The target is a putative secreted protein from Methylococcaceae: MALSRRNFIRMLAALAALVSPPLPAFGAAKSRASKRSDNDFSRLLAETLAGASWTETDRITLEVPYLAENGAIVPLSVESSLPNTSRILIFVEKNPTPLVAQFRFQPGADGFASLRLKMNETSPILIIAESEGRFFGTQKLVKVMIGGCG

The starting design is a 63-residue minibinder: MKKKVKIQIEVDYSKDEVEEITFRLKNGRKIKFYPENGKLTTSDPDVTLYYISPNTVLVEVNQ

A model of the two together, with the target as the first chain:
Amino acid sequence: MALSRRNFIRMLAALAALVSPPLPAFGAAKSRASKRSDNDFSRLLAETLAGASWTETDRITLEVPYLAENGAIVPLSVESSLPNTSRILIFVEKNPTPLVAQFRFQPGADGFASLRLKMNETSPILIIAESEGRFFGTQKLVKVMIGGCG
Amino acid sequence: MKKKVKIQIEVDYSKDEVEEITFRLKNGRKIKFYPENGKLTTSDPDVTLYYISPNTVLVEVNQ
């Protein structure tokens, strides 16, 4: 066996068969780069902010339940105490469309919004507020009960 | 003398991800909006809506 070096055996036909599969696996490996929802959220966030970064702040009050018993109607309120808040963005990272809402305020509007939104699954909620040309944010994890009928 | 408060709302209601939106004005008044037939609507008589695009509405509130 081992001493038999011969052959051939392994070299012969066996080697040729090994070549068949590479193409599919090779192509499959590159197709993974087609990006998933995580990449879509990061791209969407960057596009929405025109490439600007944002700073964590405690001047945005985000009120959401820690546990949503009904993911179809998750209450949310946000208030910005940042000066001259001109925009509030609400992202639910794991939703099919993560940018759930964007609000632009002109002088005379308060930096407060309340909404009921649908969350398909447990997800972080990210709030971005624009104040005087800068972006600030805060986020909280909201757990969604899957057992709810809807 | 009346004041007009303007808010621009961008939400894709075709995704059914938002059910209700409430804004609070500086005078404490709340204005509610609901998705209906793929549009954001309101029954508040002091509000005029200008639909800019399928996902964007300009809200004008007469105070």
């Amino acid at each position: 066996m081992a001493l038999s070096r011969r052959n051939f055996i392994r070299m012969l036909a066996a080697l040729a068969a090994l070549v068949s599969p590479p193409l599919p696996a090779f192509g499959a490996a590159k197709s993974r780069a087609s990006k998933r929802s995580d990449n879509d959220f990061s791209r969407l966030l960057a596009e929405t902010l025109a490439g600007a970064s944002w700073t964590e702040t405690d001047r945005i009050t985000l009120e959401v339940p820690y546990l949503a018993e009904n993911g179809a109607i998750v209450p949310l309120s946000v208030e910005s105490s940042l000066p001259n808040t001109s925009r509030i963005l609400i992202f639910v990272e794991k939703n099919p469309t993560p940018l759930v809402a964007q609000f632009r305020f002109q002088p005379g509007a308060d930096g407060f919004a309340s909404l009921r939104l649908k969350m398909n699954e447990t997800s972080p909620i990210l709030i971005i507020a624009e104040s005087e040309g800068r972006f600030f944010g805060t986020q909280k994890l909201v757990k969604v009960m899957i057992g709810g009928c809807g | 003398m009346k004041k007009k408060v303007k808010i621009q709302i961008e939400v894709d209601y075709s995704k059914d991800e938002v059910e209700e939106i409430t804004f609070r004005l500086k005078n404490g008044r709340k204005i509610k909006f609901y998705p209906e037939n793929g549009k954001l609507t309101t029954s508040d008589p002091d509000v005029t809506l200008y639909y800019i695009s399928p996902n964007t509405v300009l809200v004008e509130v007469n105070q």

The site centers on two target strands, Val100 to Phe105 and Phe112 to Lys118, and the loop joining them. The binder's first strand makes backbone hydrogen bonds with target Gln102, Arg104 and Gln106, and its second with Ser114, Arg116 and Lys118. Between them, nonpolar binder side chains cover target Phe103, Phe105 and Leu115. None of these binders has been made or assayed, so all structures and binding effects are predictions.

Each design is compared with the working design, the best so far. Residues numbered above 63 always belong to the target.

## Design 1: R24K and L25M

Together, R24K and L25M in the binder's second strand are predicted to leave binding about the same. Lys24 gives up arginine's salt bridges to target Glu79 and Asp110, but stays against Phe112 and gains a backbone hydrogen bond to it. Met25 loses leucine's faint contact with Asp110. The start remains the working design.

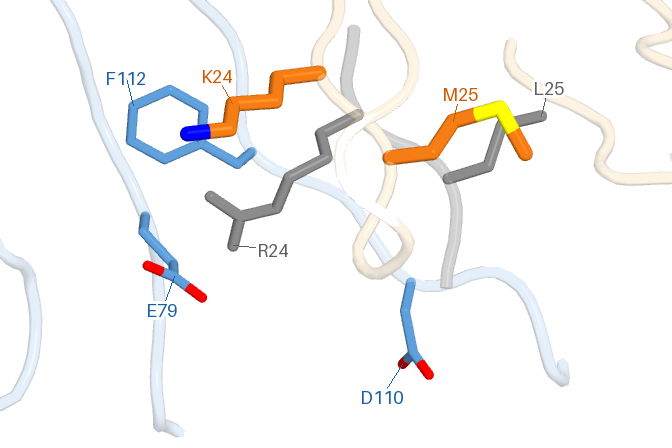
R24K and L25M near Glu79, Asp110 and Phe112, with old side chains gray, new ones orange and target residues blue. In every panel, a dashed line is a polar contact in that particular model; the text follows the consensus of the predictions, so the two can differ.

## Design 2: Q8E

Q8E, in the first strand, is computed to be neutral and is not kept. Glutamate preserves the backbone bond and packing with target Arg104 and adds a salt bridge, whose attraction may be offset by the cost of shedding water.

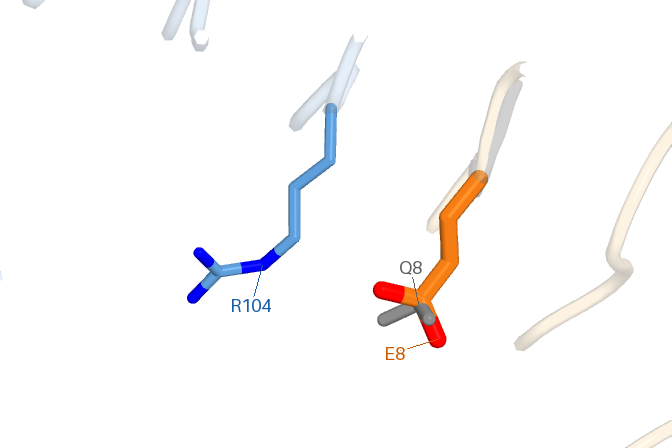
Q8E beside target Arg104.

## Design 3: Q8D and F23W

Little difference is expected from Q8D with F23W, and neither is retained. The short Asp8 loses the backbone bond to target Arg104. Phe23 lies against Phe103, Phe105 and Ala113, whereas the larger tryptophan only grazes Phe105 and the nearby loop. The contacts do not explain why these losses are tolerated.

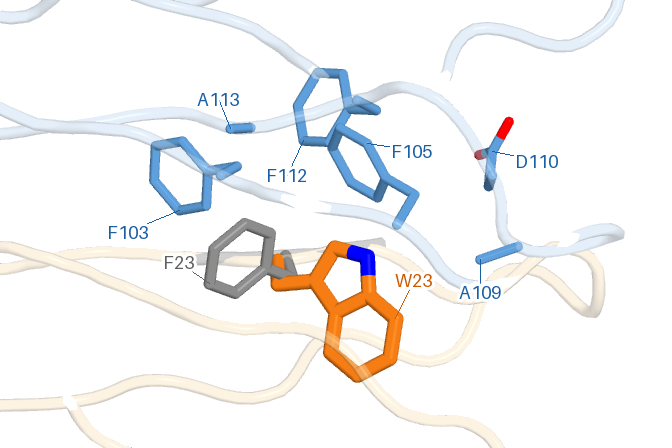
F23W among target Phe103, Phe105, Phe112 and Ala113.

## Design 4: E17D

E17D, early in the second strand, has no appreciable predicted effect and is set aside. Either acid makes the backbone bond to target Lys118. The binder's first strand appears to slide, with Glu10 now pairing with Arg104 and Lys6 leaving Gln106.

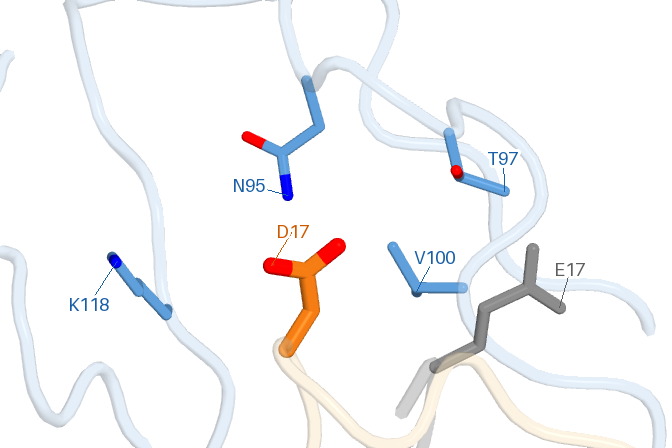
E17D near target Asn95, Thr97, Val100 and Lys118, with the old binder laid onto the new pose.

## Design 5: K6A and E10P

K6A with E10P is expected to hurt, and both are discarded. Binder Lys6 and Glu10 normally pair with target Gln106 and Gln102, but this variant cannot be placed reliably. Proline lacks an amide hydrogen and disrupts strands, making it the likelier culprit, though the changes are not separated.

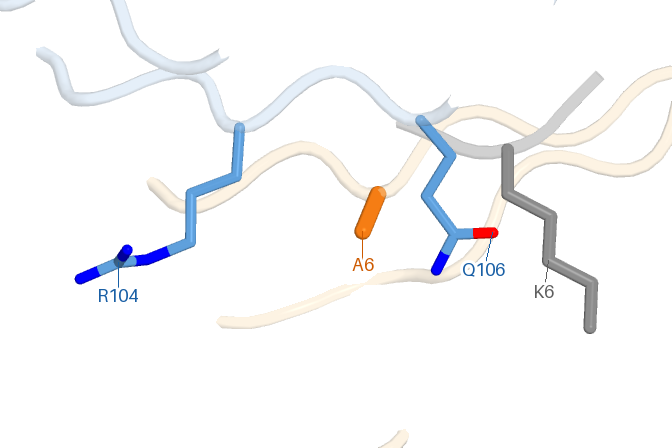
K6A near target Arg104 and Gln106, with the variant laid onto the earlier pose.

## Design 6: I52L

Predicted binding is essentially unchanged by I52L, which is left behind. This fifth-strand position makes no lasting target contact with either side chain.

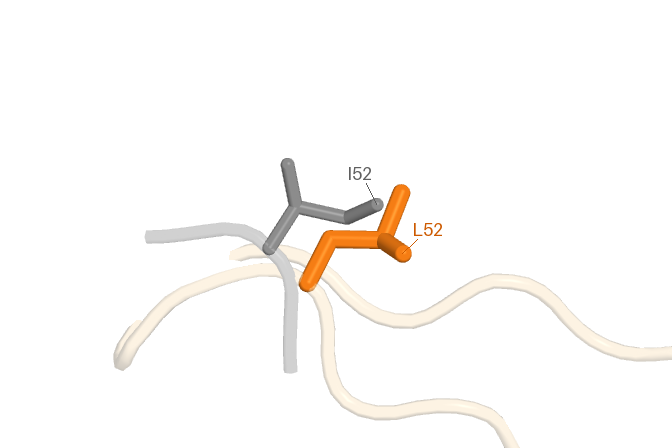
I52L, with no target residue close enough to draw.

## Design 7: E20A

E20A, in the second strand, is computed to be neutral and is not adopted. Alanine keeps the backbone bond to target Arg116 but loses the salt bridge. Binder Glu19 takes that bridge over, which may compensate.

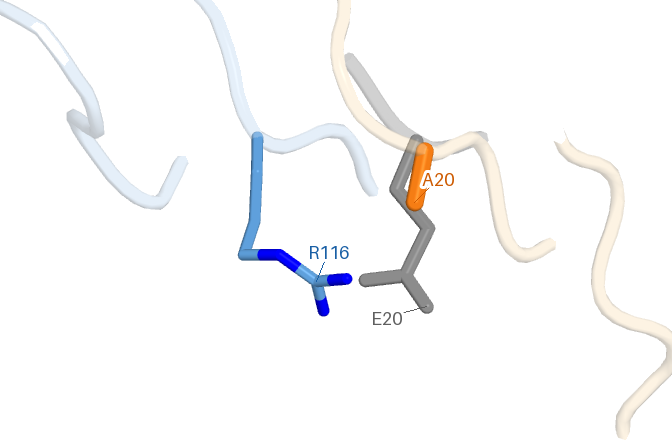
E20A beside target Arg116.

## Design 8: I7E and E20L

Combining I7E and E20L is expected neither to help nor to hurt, so the start stands. Glu7 loses isoleucine's packing against target Phe105, while Leu20 trades the Arg116 salt bridge for packing. Binder Lys6 leaves Gln106 and Glu10 forms backbone and ionic bonds with Arg104, perhaps offsetting the losses.

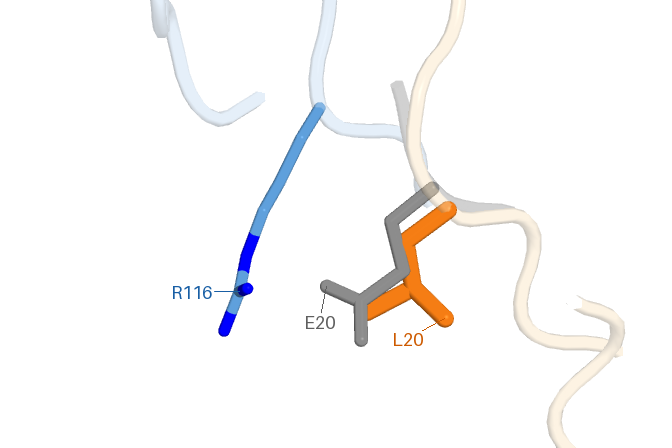
E20L beside target Arg116.

## Design 9: R24I

R24I is predicted to boost binding and enters the working design. Isoleucine forfeits the salt bridges to target Glu79 and Asp110, but rests against Phe112 and adds a backbone bond to it. Binder Phe23 also gains contact with Gly111 and Phe112. Lysine made the same bond in design 1 without a net gain, so the advantage probably involves isoleucine's nonpolar, strand-favoring side chain.

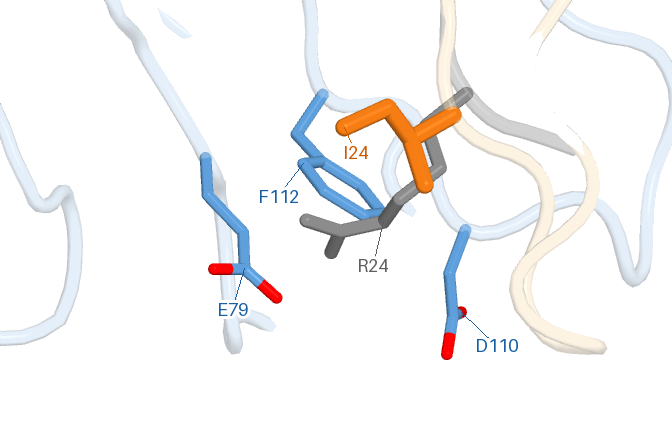
R24I near target Glu79, Asp110 and Phe112.

## Design 10: F23L

F23L leaves predicted binding roughly where it was, and phenylalanine stays. The ring touches target Phe105, Gly111, Phe112 and Ala113, while leucine settles against Phe103 instead. This hydrophobic patch seems to accept more than one shape.

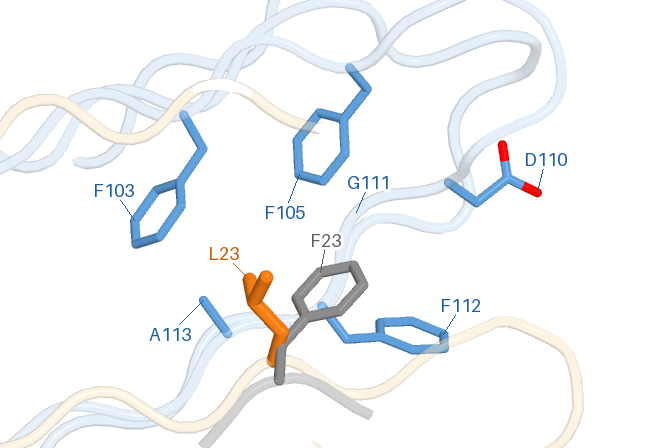
F23L among target Phe103, Phe105, Gly111, Phe112 and Ala113.

## Design 11: L25N

L25N is computed to be unfavorable and is dropped. Leucine has no persistent target contact here, and asparagine only brushes Asp110 and Gly111, while binder Phe23 loses Ala113. Leucine may support the end of the second strand in a way a small polar residue cannot.

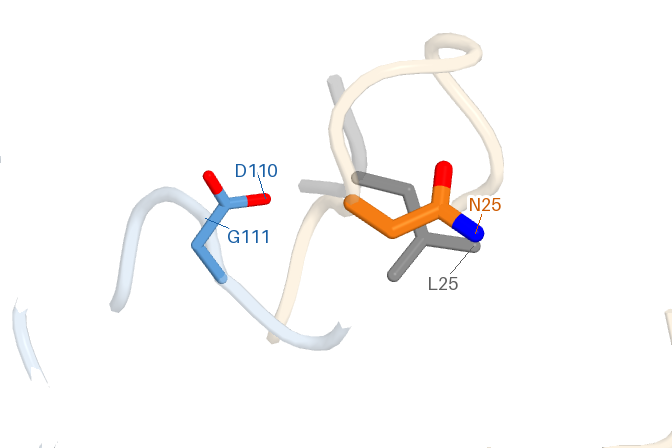
L25N near target Asp110 and Gly111.

## Design 12: V18Q

V18Q is predicted to diminish binding sharply and is rejected. Binder Val18, in the second strand, sits against target Leu115; with glutamine, no dependable binding arrangement emerges. A longer, polar side chain is probably a poor match for this nonpolar surface.

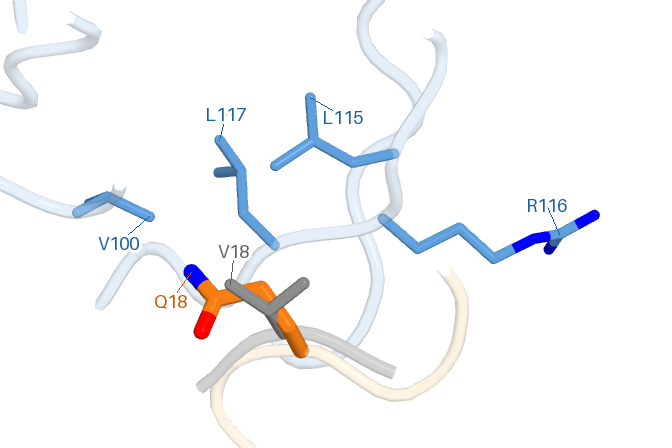
V18Q near target Val100, Leu115, Arg116 and Leu117, with the variant laid onto the earlier pose.

## Design 13: T22R

T22R is expected to hurt, so it is not kept. Both residues make the second strand's backbone bond to target Ser114, leaving the contacts uninformative. Losing threonine's strand-favoring beta branch, or adding positive charge near Arg116, could be responsible.

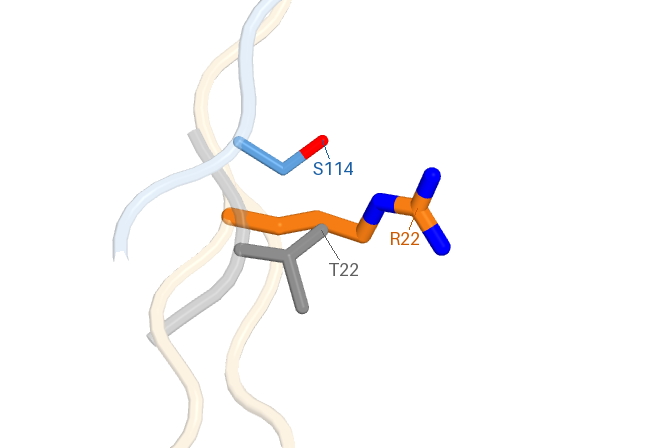
T22R beside target Ser114, with the old binder laid onto the new pose.

## Design 14: E17Q and T22I

E17Q with T22I is computed to be favorable, and both join the working design. Gln17 keeps the backbone bond to target Lys118, adds hydrogen bonds to Asn95 and the Thr97 backbone, and nestles against those two residues and Val100. Unlike a carboxylate, its amide can donate hydrogen bonds. Ile22 preserves the Ser114 pairing and the beta branch. The new contacts are mostly Gln17's, but neither change is tried alone.

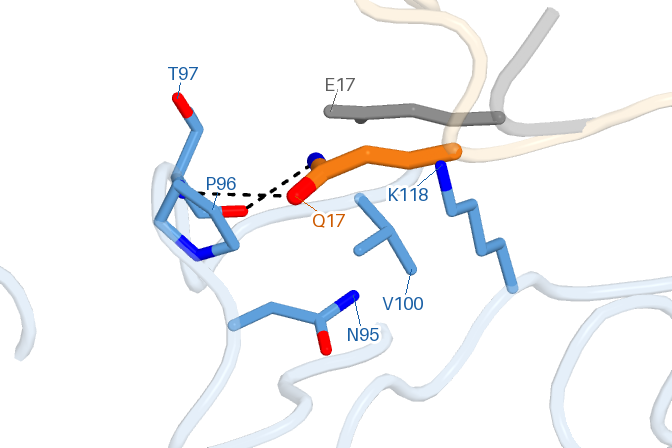
E17Q among target Asn95, Pro96, Thr97, Val100 and Lys118.

## Design 15: I24R

The reversal I24R is predicted to diminish binding, and isoleucine stays. Arginine recovers the salt bridge to target Glu79 but loses the backbone bond to Phe112, while binder Lys26 loses its bridge to Asp110. A snug strand fit appears to be worth more here than an ion pair.

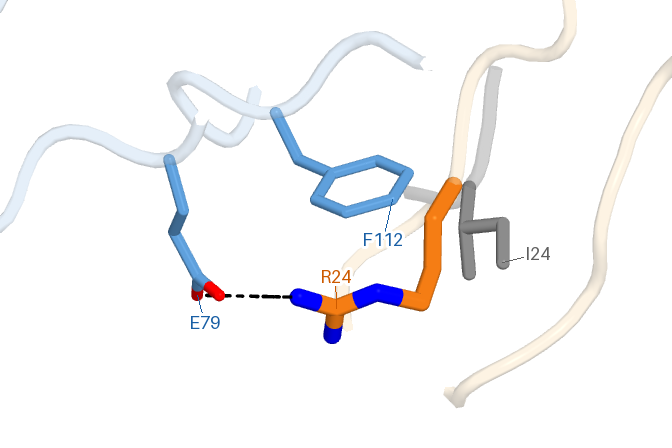
I24R near target Glu79 and Phe112.

## Design 16: E10I

E10I is expected to hurt and is discarded. Glu10 holds target Gln102 through a backbone pairing and a further hydrogen bond. With isoleucine the pose shifts: Ile10 pairs with Arg104, and binder Gln8 replaces Lys6 at Gln106. Similar slippage was tolerated earlier, so it may not be the whole explanation.

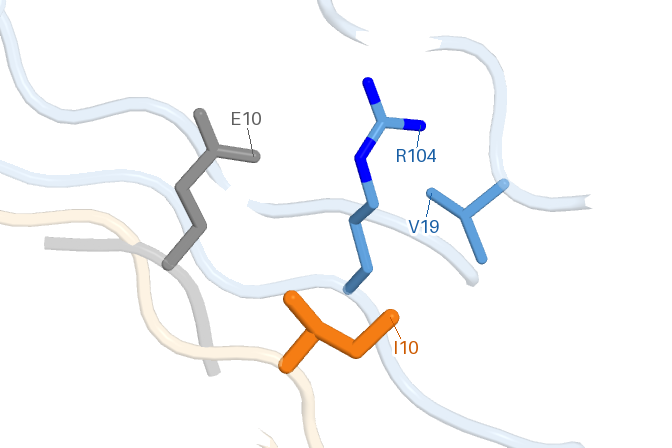
E10I near the target's Val19 and Arg104, with the old binder laid onto the new pose.

## Design 17: E20A

On the current working design, E20A is computed to be strongly unfavorable and is rejected. Ala20 keeps the backbone bond and packing with target Arg116, but the salt bridge is gone and, unlike in design 7, binder Glu19 does not replace it. Contacts from binder Gln8, Val11 and Phe23 also disappear. The acid's value evidently depends on its surroundings.

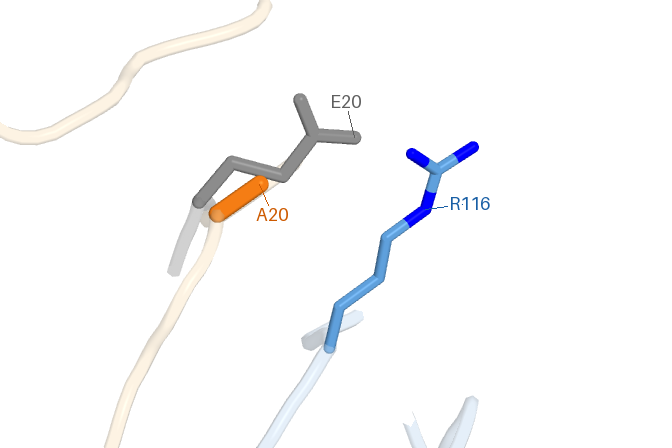
E20A next to target Arg116.

## Design 18: Y13P

Y13P is expected to help and is carried forward. Neither residue makes sustained target contact, so the interface offers no explanation. Proline may stiffen the loop connecting the binder's two interface strands.

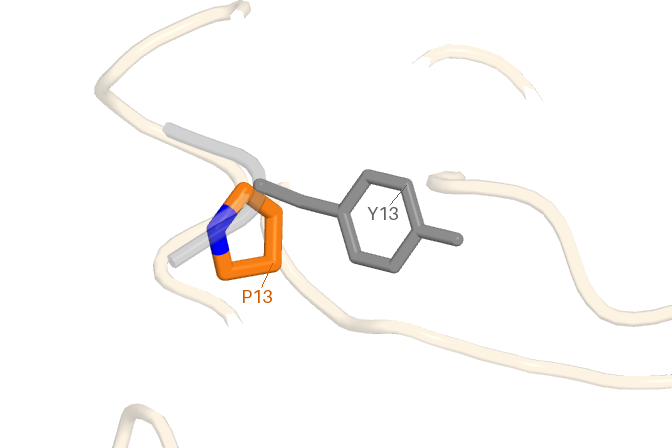
Y13P, with no target residue near enough to show.

## Design 19: E10Q and I24R

Together, E10Q and I24R are predicted to diminish binding, and neither is kept. Gln10 retains both bonds to target Gln102, and Arg24 retains the backbone bond and packing with Phe112. Binder Gln17 and Phe23 lose packing against Asn95 and Asp110, respectively. I24R was unfavorable alone and could account for the result, leaving E10Q unresolved.

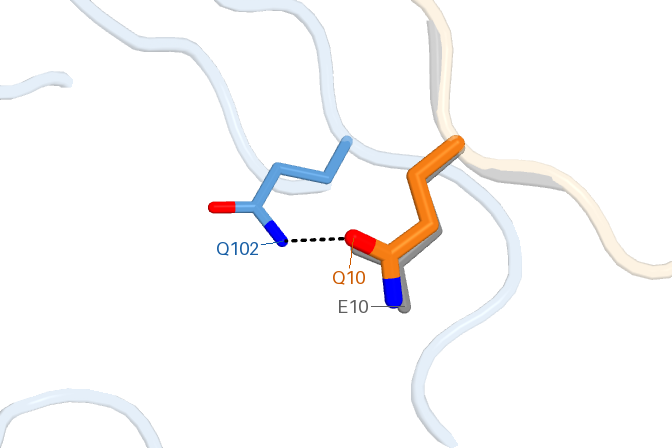
E10Q beside target Gln102.

## What this target wants

The best design carries Y13P, E17Q, T22I and R24I, and is predicted to bind far better than the start, with a confidently modelled interface: MKKKVKIQIEVDPSKDQVEEIIFILKNGRKIKFYPENGKLTTSDPDVTLYYISPNTVLVEVNQ

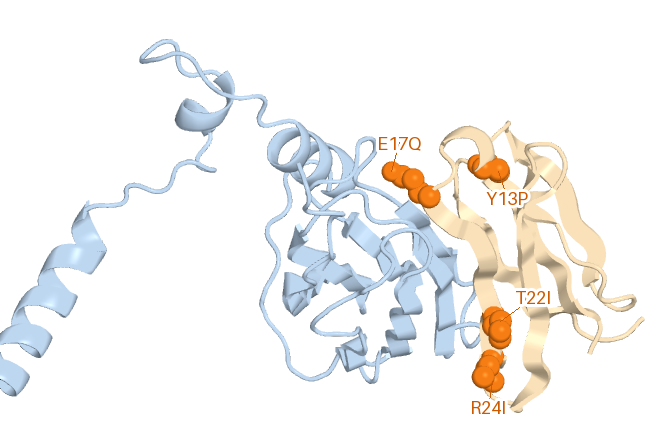
The final complex, with the target pale blue, the binder pale orange and side chains that differ from the start as orange spheres.

The predictions favor a binder that pairs with both target strands. Binder positions 6, 8 and 10 make backbone bonds to Gln106, Arg104 and Gln102, while 17, 19, 20, 22 and 24 pair along Lys118 to Phe112. Binder Ile7, Ile9, Ile21 and Phe23 cover the hydrophobic surface of Phe103, Phe105 and Leu115, with some latitude at 7 and 23.

On the binder, the models prefer isoleucine at 24 against target Phe112, glutamate at 20 facing Arg116, and glutamate over isoleucine at 10. Glutamine at 17, reaching Asn95 and Thr97, is favored together with isoleucine at 22, as is proline in the loop at 13. They argue against polar replacements for Val18 or Leu25, arginine at 22 or 24, and probably proline within a pairing strand. An extra salt bridge alone brings no assured gain in predicted binding, yet removing an existing one can be costly once the rest of the design has changed.